The target was a phycobilisome polypeptide from an unclassified Synechococcus.

Target sequence: MQSKEIQKLCEQAQVCGLQHNHHIPEELRKRINIADTSKQQLCPDDVNQICRWSGTDPSAIAALQEAAEHLVNQTKTQLIKNHPELILPGGGLHPEQRAEACWRDCWNFLRVCIYAVASSCPHCTDDEGMKAVRALYAFMAVPMHGMNLALETLEELCKTRLDATSNRKEAECAQQAFQHMREQLNQTSMNSC

Starting antibody Fv, numbered sequentially along VH and along VL: VH: EVQLLESGGGLVQPGGSLRLSCAASGFFIFNIPMNWVRQAPGKGLEWVSSIAAFGDITYYADSVKGRFTISRDNSKNTLYLQMNSLRAEDTAVYYCAGDPSLEFADVWGQGTTVTVSS VL: DIQMTQSPSSLSASVGDRVTITCRSSQRVEKYLNWYQQKPGKAPKLLIFVAIVLQSGVPSRFRGSGSETDFTLTISGLQPEDSATYYCQQDVTSPLTFGGGTKVEIK

Folding the sequences together gives this model.
């Protein structure tokens, strides 16, 4: 088993696949790839250039990036309030390390969602990278019920924020991106696909 | 290149105070639970304190509870340890460290020395 | 609090030997156990996390095993650079307690 296999999966695991989407101009794919490789938000110049190409509102993307930490914290607060059993023994967010991993993953999915919205490309995942993510989730026995509730909550908070500023196109893209990412996470058993 | 750099150690008398800082470069700490770990001269590693990624939950070893305060400023990419009412047994090298995860490499600082002596 | 009992406290072995260090927790930690290596005057370095997963760059002669309460670090084919002190740590819940350490010396 299994250490070398897990190491390889850690190296292969990747949510974002926009750097391989050939409908996106090569220069913009490079900018997205740089941000994704370092797990960073898009810098203001990248937001402006990507949004100029895609026709999305760069102020909406900048505002969403500024709110990202708060949105994940709101997700945490709402999830624990509505499903307090998750943080108890036997719950999907117990022990503390599982909970912290869940919030980290929420931030990473939101980050890729923001790339997707900026580029107007909601099918934003890498097939091989997500296969590795699913395998790591299986190894860690990630309880998908809790993770799915977290992503659904985060999706709703993002959509509500964008709707509140009349960014309907961006809101629909965010919703589609989260739905796509949840579908990719919930594919059955690795290697049977 | 990822690095953590501690500072703020020194010589202090019993009952005194020090504030340790840990600056991160090459990565951001805001989504990483952070820890302080100390090592007294010739002794093993002792966990001192932890702080959740959002700073909303803090944990302390019984030996420091009520005297030490862990905090973080994610906008400055920095972790802190405020140490009050220092005692001789607090003499140690203090390390900051991120929680290990499948996503990030292990990161420890080089340590800063705190000496509590009259 | 979860107590971590590590044994032996020290050992001496020759280059090429197989070395085994054990760590026992007072409560179940599932697989949330880390192994660290520390050389004199240096910060600790993660070798293994989640009980069995080697950190990137760690030689394959290091192997972690165990789950629940009983864990083992094995060094197969001891090298001179493996002279260090080794610590286990549970990472399931605070306080994130360390074992007492095992000093490994080369004969």
């Amino acid at each position: 088993m299994q250490s070398k296999e897990i190491q390889k999966l850690c190296e292969q695991a990747q949510v974002c696949g926009l750097q391989h989407n050939h409908h996106i101009p090569e220069e913009l794919r490079k900018r997205i790839n740089i941000a994704d490789t370092s797990k960073q938000q898009l810098c203001p110049d990248d937001v402006n250039q990507i949004c100029r190409w895609s026709g999305t509102d760069p102020s909406a993307i900048a505002a969403l990036q500024e709110a990202a930490e708060h949105l994940v914290n709101q997700t945490k607060t709402q999830l624990i309030k509505n499903h307090p059993e998750l943080i108890l023994p036997g719950g999907g967010l117990h022990p503390e390390q599982r909970a912290e991993a869940c919030w980290r993953d929420c931030w990473n999915f939101l980050r890729v969602c923001i790339y997707a919205v900026a580029s107007s490309c909601p099918h934003c995942t890498d097939d091989e990278g997500m296969k590795a993510v699913r395998a790591l989730y299986a190894f860690m026995a990630v309880p998908m019920h809790g993770m799915n509730l977290a992503l659904e909550t985060l999706e709703e908070l993002c959509k509500t924020r964008l709707d509140a500023t009349s960014n309907r196109k961006e809101a629909e893209c965010a919703q589609q991106a989260f739905q796509h990412m949840r579908e990719q996470l919930n594919q059955t058993s690795m290697n049977s696909c | 290149e990822v690095q953590l750099l501690e500072s703020g150690g020194g010589l202090v008398q019993p009952g005194g105070s020090l504030r340790l800082s840990c600056a991160a470069s090459g990565f951001f700490i805001f989504n990483i639970p952070m820890n302080w770990v100390r090592q007294a001269p010739g002794k093993g590693l002792e966990w001192v304190s932890s702080i959740a990624a959002f700073g909303d939950i803090t944990y302390y070893a019984d030996s420091v509870k009520g005297r030490f305060t862990i905090s973080r400023d994610n906008s400055k990419n920095t972790l802190y340890l405020q140490m009050n009412s220092l005692r001789a047994e607090d003499t140690a090298v203090y390390y900051c460290a991120g929680d290990p995860s499948l996503e990030f490499a292990d990161v420890w600082g080089q340590g800063t020395t705190v000496t509590v002596s009259s | 609090d979860i107590q971590m009992t590590q044994s032996p406290s020290s050992l001496s072995a020759s280059v090429g030997d197989r070395v085994t260090i054990t760590c026992r927790s007072s409560q179940r930690v599932e697989k949330y156990l880390n192994w660290y290596q520390q050389k004199p005057g240096k910060a600790p370095k993660l070798l293994i996390f989640v009980a069995i997963v080697l950190q990137s760059g760690v030689p394959s002669r290091f192997r972690g095993s165990g789950s629940e309460t009983d864990f083992t670090l094995t060094i197969s084919g001891l090298q001179p650079e493996d002279s260090a002190t080794y610590y286990c740590q549970q990472d399931v819940t605070s306080p994130l307690t360390f074992g007492g350490g095992t000093k490994v010396e080369i004969k």

All structures and outcomes described here were predicted by computation, and none came from an experiment.

Per the model, VH F30I probably left affinity for the target about where it was. Phe30, in CDR-H1, had rested against target Trp107, and isoleucine kept that contact while also reaching target Glu69. Elsewhere, VH Phe54 and VL Tyr32 gained packing, and VH Glu103 lost a hydrogen bond to target Asn108. An aliphatic side chain apparently served as well as an aromatic ring here, and the starting design remained the baseline.

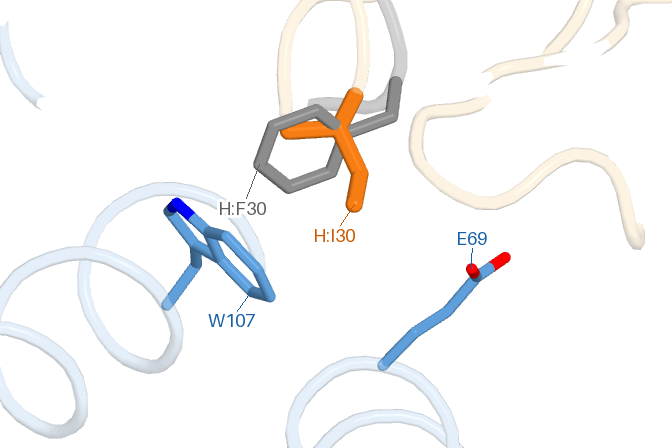
VH F30I beside target Glu69 and Trp107, with the old side chain in gray, the new one in orange and target residues in blue. The close-ups each come from a single predicted structure, whose polar contacts are dashed; the text goes by what most predictions agree on, which may be fewer bonds.

With VH F30D, P33M and Y59R and VL K31F installed, the Fv was predicted to be a far inferior binder. In the baseline, VH Phe30 and Pro33 lay against target Trp107 and Glu100, VH Tyr59 hydrogen-bonded to target Glu96, and VL Lys31 bonded to the backbone of target Phe139. The variant could not be placed reliably on the target. Putting a charge against tryptophan may have been costly, but no one substitution could be blamed.

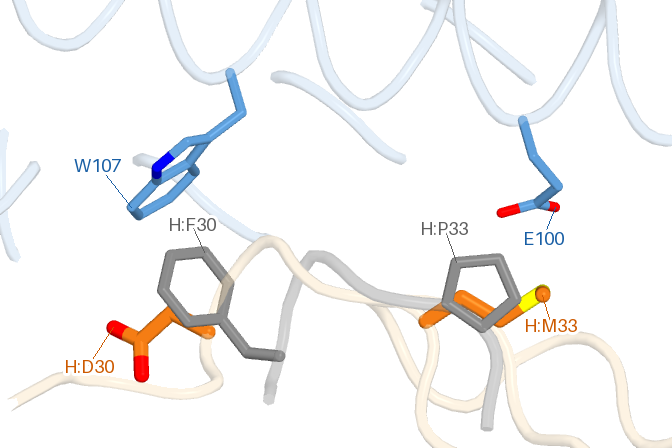
VH F30D and P33M with target Glu100 and Trp107.

VL I52A was expected to weaken binding greatly. Ile52, in CDR-L2, had packed against target Phe139 and made a backbone hydrogen bond to target Ser3, whereas the alanine variant had no dependable pose. Alanine has the same backbone groups, so the loss of nonpolar bulk was the likelier cause.

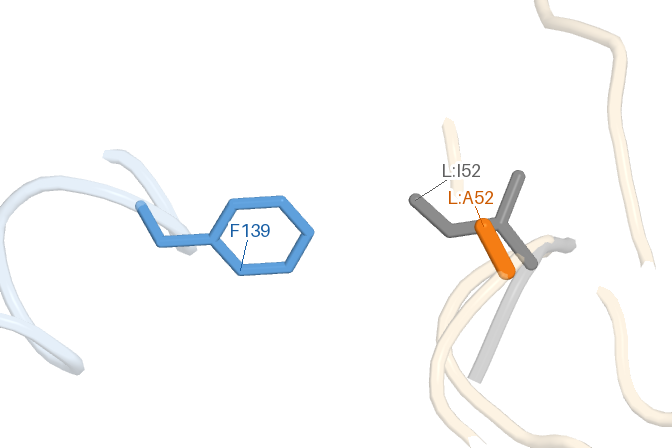
VL I52A with target Phe139.

For VL E30D, the prediction was a severe impairment. Glu30, in CDR-L1, had only grazed target Arg98, yet shortening it by a methylene group left the Fv without a credible placement. Aspartate keeps the charge with less reach, but so faint a contact did not explain so large an effect.

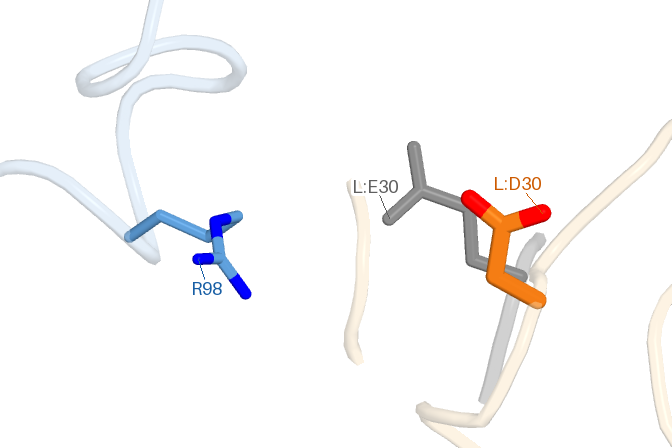
VL E30D with target Arg98.

The computed affinity of the VH A52I variant came out far behind the baseline. Ala52, in CDR-H2, had sat at the edge of contact with target Glu100, and no trustworthy complex emerged with isoleucine. Branching at the beta carbon may have crowded the loop close to its backbone, though that remained conjecture.

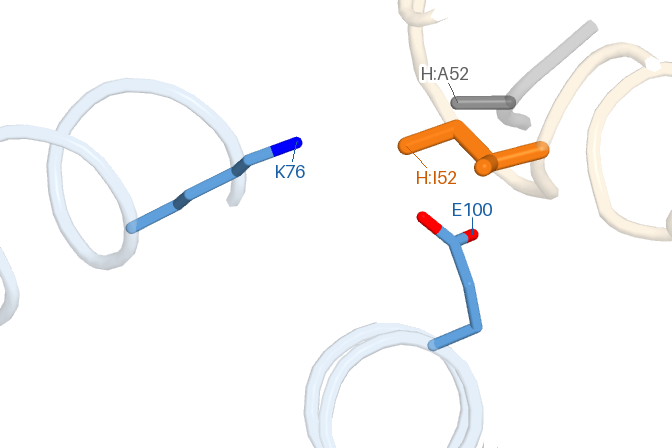
VH A52I, laid onto the earlier design's pose, with target Lys76 and Glu100.

With VH D56A and VL I52Y, V53M and S56H, the modelled grip on the target loosened sharply. VH Asp56 had formed a salt bridge with target Lys76, which alanine cannot make. In CDR-L2, Ile52 and Val53 had covered target Phe139, Val53 also met target Ile6, and Ser56 brushed target Gln7. The variant's binding mode was unresolved, and the lost charge could not be separated from the bulkier loop. The starting design was still the baseline.

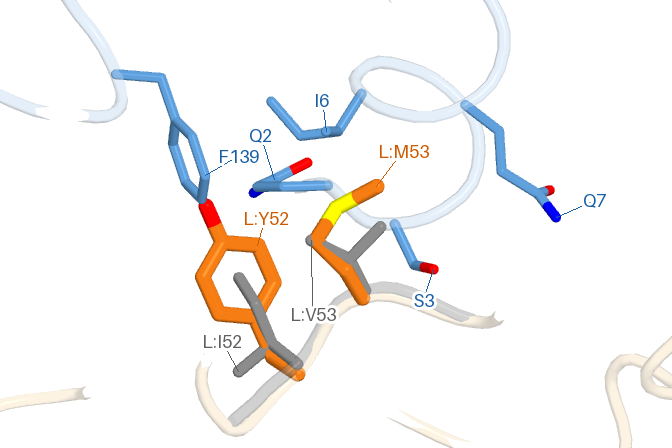
VL I52Y and V53M, laid onto the earlier design's pose, with target Gln2, Ser3, Ile6, Gln7 and Phe139.

According to the model, VL V92A probably raised affinity substantially. Valine at this CDR-L3 position had packed against target Pro95. Alanine preserved that contact and added main-chain hydrogen bonds with target Glu96 and Gln97. VL Ser94 also gained a hydrogen bond to target Glu96 and VL Tyr32 reached target Met140, although VL Ile52 lost its bond to target Ser3. The smaller side chain seemed to let the two backbones approach closely enough to pair. This variant became the baseline.

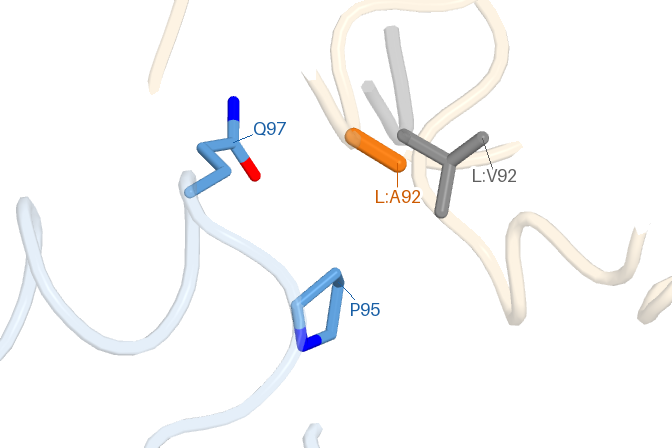
VL V92A with target Pro95 and Gln97.

Carrying VL I52L, L54R, D91N and S94A, the Fv was predicted to be a poorer binder. Leu52 still lay against target Phe139, and Arg54 retained the backbone bonds to target Ser3 and Gln7. The visible losses were in CDR-L3, where Asn91 gave up the hydrogen bond from Asp91 to target Gln97, and Ala94, lacking a hydroxyl, held target Glu96 through its backbone alone. VH Phe54 also parted from target Glu69, and VH Asp56 from target Lys76. Thinner polar contact was a plausible cause, though none of the substitutions was isolated, and all were dropped.

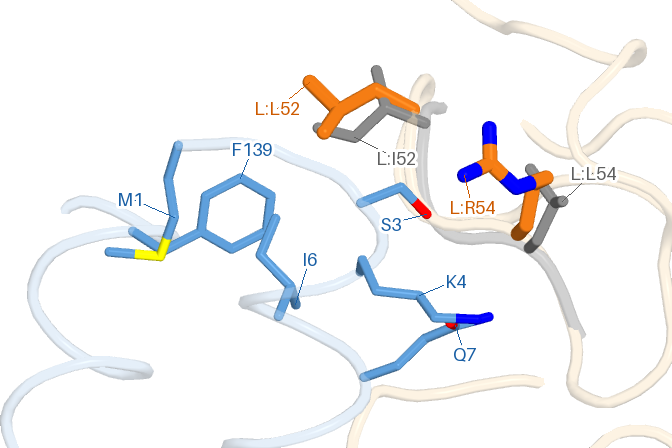
VL I52L and L54R with target Ser3, Ile6, Gln7 and Phe139.

VH I57D was expected to strengthen binding. Ile57, in CDR-H2, had scarcely met target Lys76, while aspartate formed a salt bridge with it, taking over from VH Asp56. The backbones of VH Phe54 and Gly55 gained hydrogen bonds to target Lys76 and Asn73, respectively, and VH Leu102 lost contact with target Leu136. Since one salt bridge replaced another, the benefit may have come from better seating of the loop. The substitution joined VL V92A in the baseline.

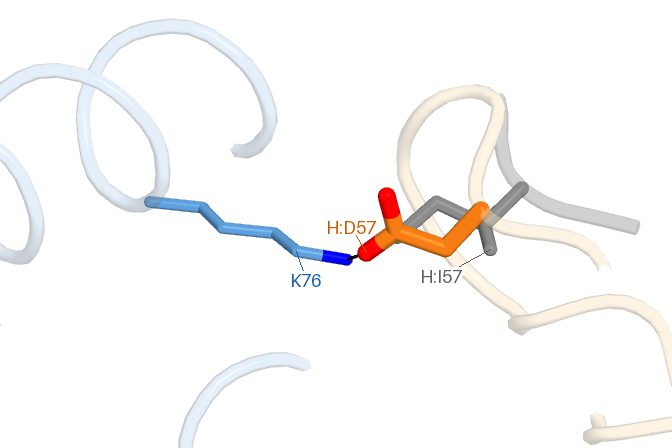
VH I57D with target Lys76.

For VH A53L and P100M together with VL Y32F and S94N, the forecast was an impairment. VH Leu53 packed against target Glu100 and Trp103 but forfeited the backbone bond that alanine had made to Glu100. VH Met100 found no lasting partner where proline had skimmed target Gln97. VL Phe32 kept the tyrosine's packing and added target Arg98, while VL Asn94 moved its side-chain bond from target Glu96 to Glu100. VH Asp56 regained its salt bridge, but VH Pro33 lost target Glu100, and VH Phe54 lost target Trp103 and Lys76. Leucine may have displaced these neighbours, although the combination left that unproven. The baseline stood.

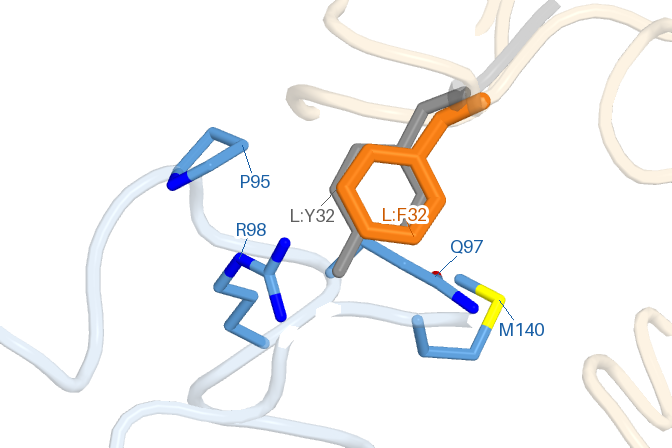
VL Y32F with target Pro95, Gln97, Arg98 and Met140.

The predicted affinity of the VH N31T variant came out about even with the baseline. Asn31, in CDR-H1, had been marginally in touch with target Arg104 and Trp107. Threonine, which offers a methyl group, packed against Trp107, as VH Phe28 now did too. VH Ala53 gained a backbone bond to target Lys76 while VH Gly55 lost its bond to target Asn73. The extra packing brought no clear advantage, and the baseline was unchanged.

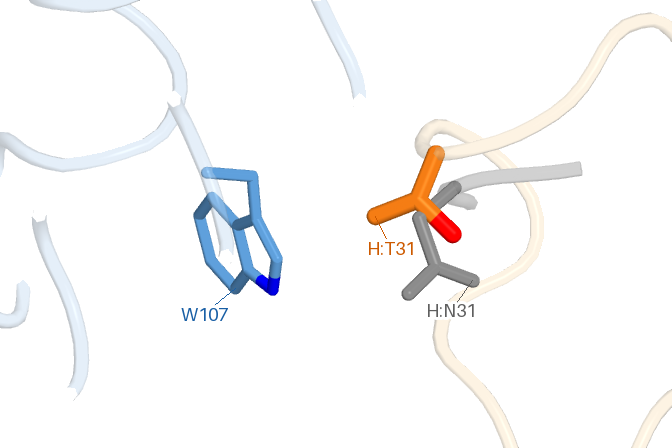
VH N31T with target Trp107.

The computed grip of the VL V50I variant neither tightened nor loosened appreciably. Both side chains at this CDR-L2 position lay against target Phe139 and Met140. That nonpolar patch apparently had room for an extra carbon without rewarding it, and valine was retained.

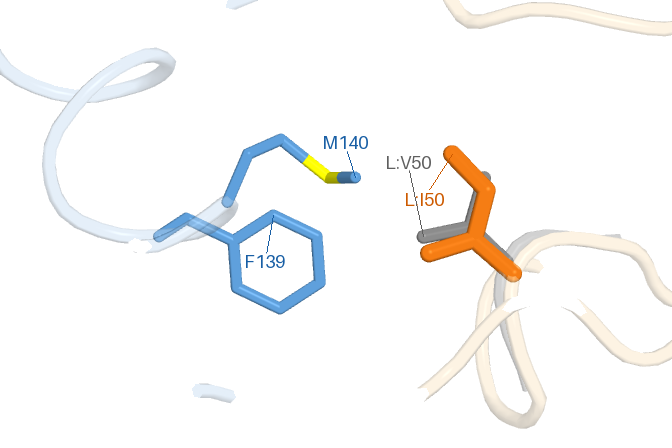
VL V50I with target Phe139 and Met140.

Per the model, VL K31N probably made little difference to affinity. In the baseline, this CDR-L1 lysine leaned on target Phe139, whereas the shorter asparagine made no persistent contact. The lysine therefore seemed to contribute little, though it stayed in place.

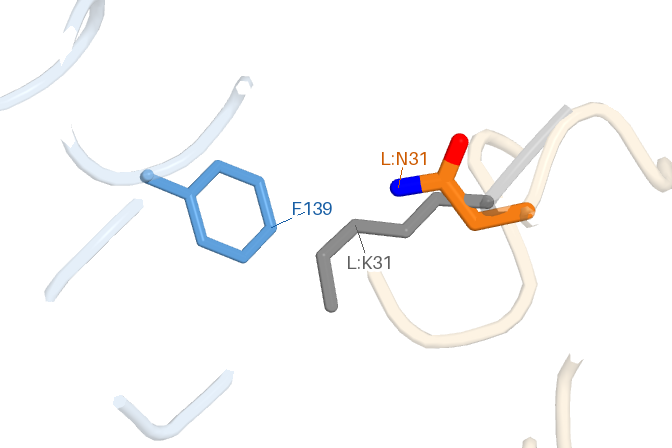
VL K31N with target Phe139.

With VL I52M installed, the Fv was predicted to be a roughly equivalent binder. Methionine maintained the packing against target Phe139 and extended to target Gln2. Set beside the earlier alanine result, this suggested that the position needed nonpolar bulk more than the exact shape of isoleucine. The baseline kept Ile52.

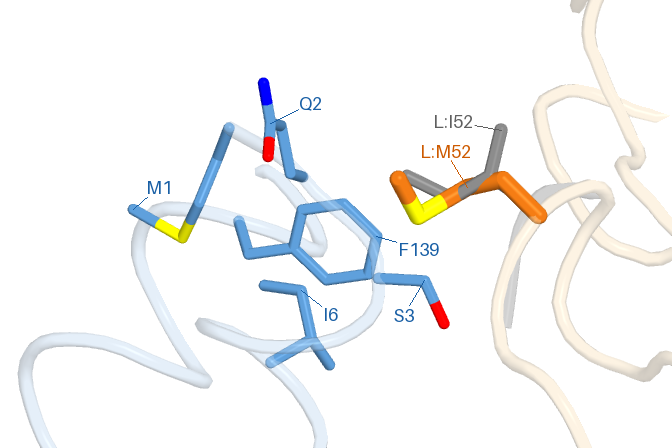
VL I52M with target Gln2, Ser3, Ile6 and Phe139.

The combination of VH F28Q, N31T, A52L and E103D was expected to strengthen binding. Gln28 surrendered the phenylalanine's contact with target Gln40 and only brushed target Trp107, against which Thr31 again packed. Leu52 lay against target Glu96 and Glu100, where alanine had made only glancing contacts with target Lys76 and Glu100. The earlier setback with isoleucine was thus unlikely to reflect size alone, since leucine is as large but branches farther from the backbone.

In CDR-H3, Glu103 had paired with target Arg104 and hydrogen-bonded to target Asn108, but it also sat near the like charge of target Asp105. Asp103 exchanged all of these for a salt bridge with target Lys39. Elsewhere, VH Ala53, VH Phe54 and VL Ile52 gained contacts, and VH Gly55 lost its bond to target Asn73. Fuller packing and relief of repulsion were both plausible explanations, but only N31T had been tried alone, without clear effect. All four substitutions entered the baseline.

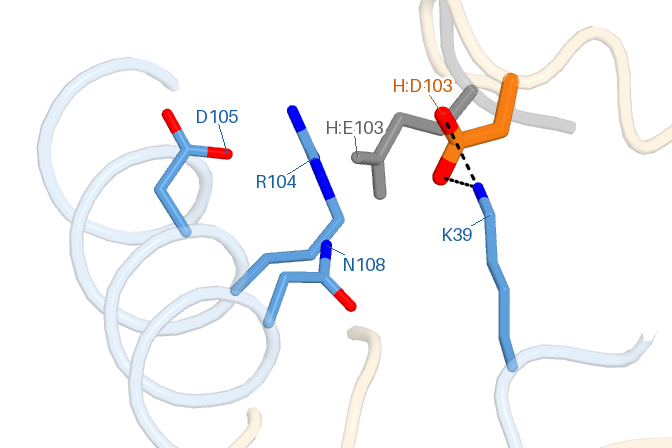
VH E103D with target Lys39, Arg104, Asp105 and Asn108.

For VH F54L, the modelled result was a heavy impairment. Phe54, in CDR-H2, had spanned target Glu69, Val72, Asn73, Trp103 and Trp107, with its backbone bonded to target Lys76. Leucine kept only Glu69, Val72 and Trp103. The broad, flat ring was probably needed to fill this space between helices, and it was retained.

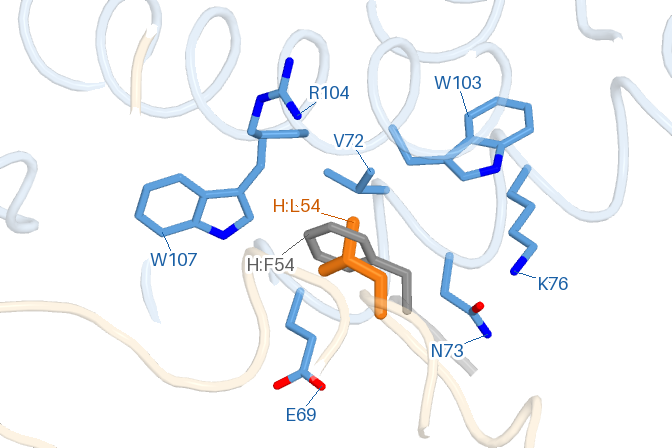
VH F54L with target Glu69, Val72, Asn73, Lys76, Trp103 and Trp107.

The predicted affinity of the VL A92D variant fell far behind the baseline. Aspartate formed a salt bridge with target Arg98, but the packing against target Pro95 and the main-chain bonds to target Glu96 and Gln97 disappeared. VH Phe54 also drew away from target Glu69 and Asn73. As with valine, a side chain larger than alanine seemed to prevent backbone pairing, and the ion pair did not compensate. Alanine stayed.

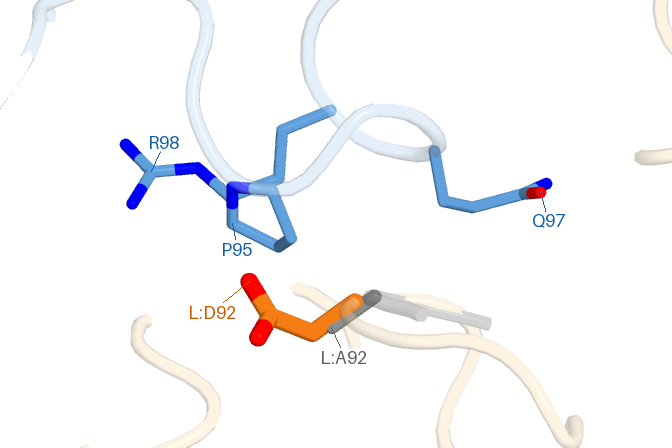
VL A92D with target Pro95, Gln97 and Arg98.

The best design overall carried VH F28Q, N31T, A52L, I57D and E103D with VL V92A. It was predicted to bind far better than the starting Fv, with a confidently modelled interface.

Final sequence: VH: EVQLLESGGGLVQPGGSLRLSCAASGFQIFTIPMNWVRQAPGKGLEWVSSILAFGDDTYYADSVKGRFTISRDNSKNTLYLQMNSLRAEDTAVYYCAGDPSLDFADVWGQGTTVTVSS VL: DIQMTQSPSSLSASVGDRVTITCRSSQRVEKYLNWYQQKPGKAPKLLIFVAIVLQSGVPSRFRGSGSETDFTLTISGLQPEDSATYYCQQDATSPLTFGGGTKVEIK

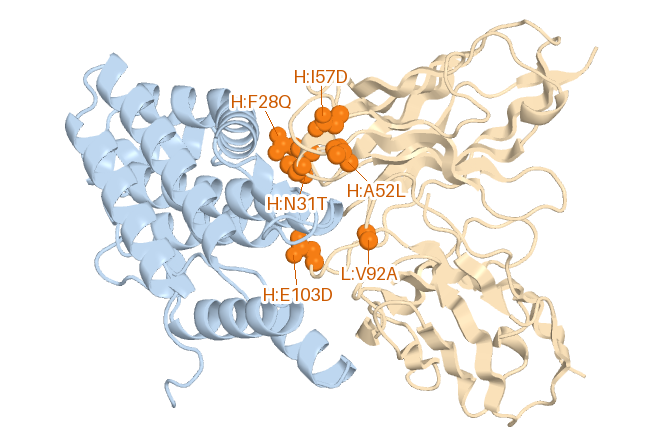
The final complex, with the target in pale blue, the binder in pale orange and the side chains that differ from the start as orange spheres.

Against this target, the predictions favored close backbone contact along target Pro95 to Gln97, with a small alanine at VL 92 and support from the hydrogen bonds of VL Ser94. They favored an aromatic ring at VH 54, between target Val72, Trp103 and Trp107, and an aspartate at VH 57 facing target Lys76. The nonpolar patch of target Ile6, Phe139 and Met140 was suited by medium-sized hydrophobic residues in CDR-L2, with valine or isoleucine at VL 50 and isoleucine or methionine at VL 52. Leucine at VH 52 and aspartate at VH 103 were favored only as part of a group, while VH 30, VH 31 and VL 31 tolerated some change.

The predictions argued against shrinking VL 52 to alanine, replacing the VH 54 ring with leucine and putting isoleucine at VH 52. They also disfavored shortening VL Glu30, which paired with target Arg98 in the final complex, and trading the backbone bonds at VL 92 for a salt bridge.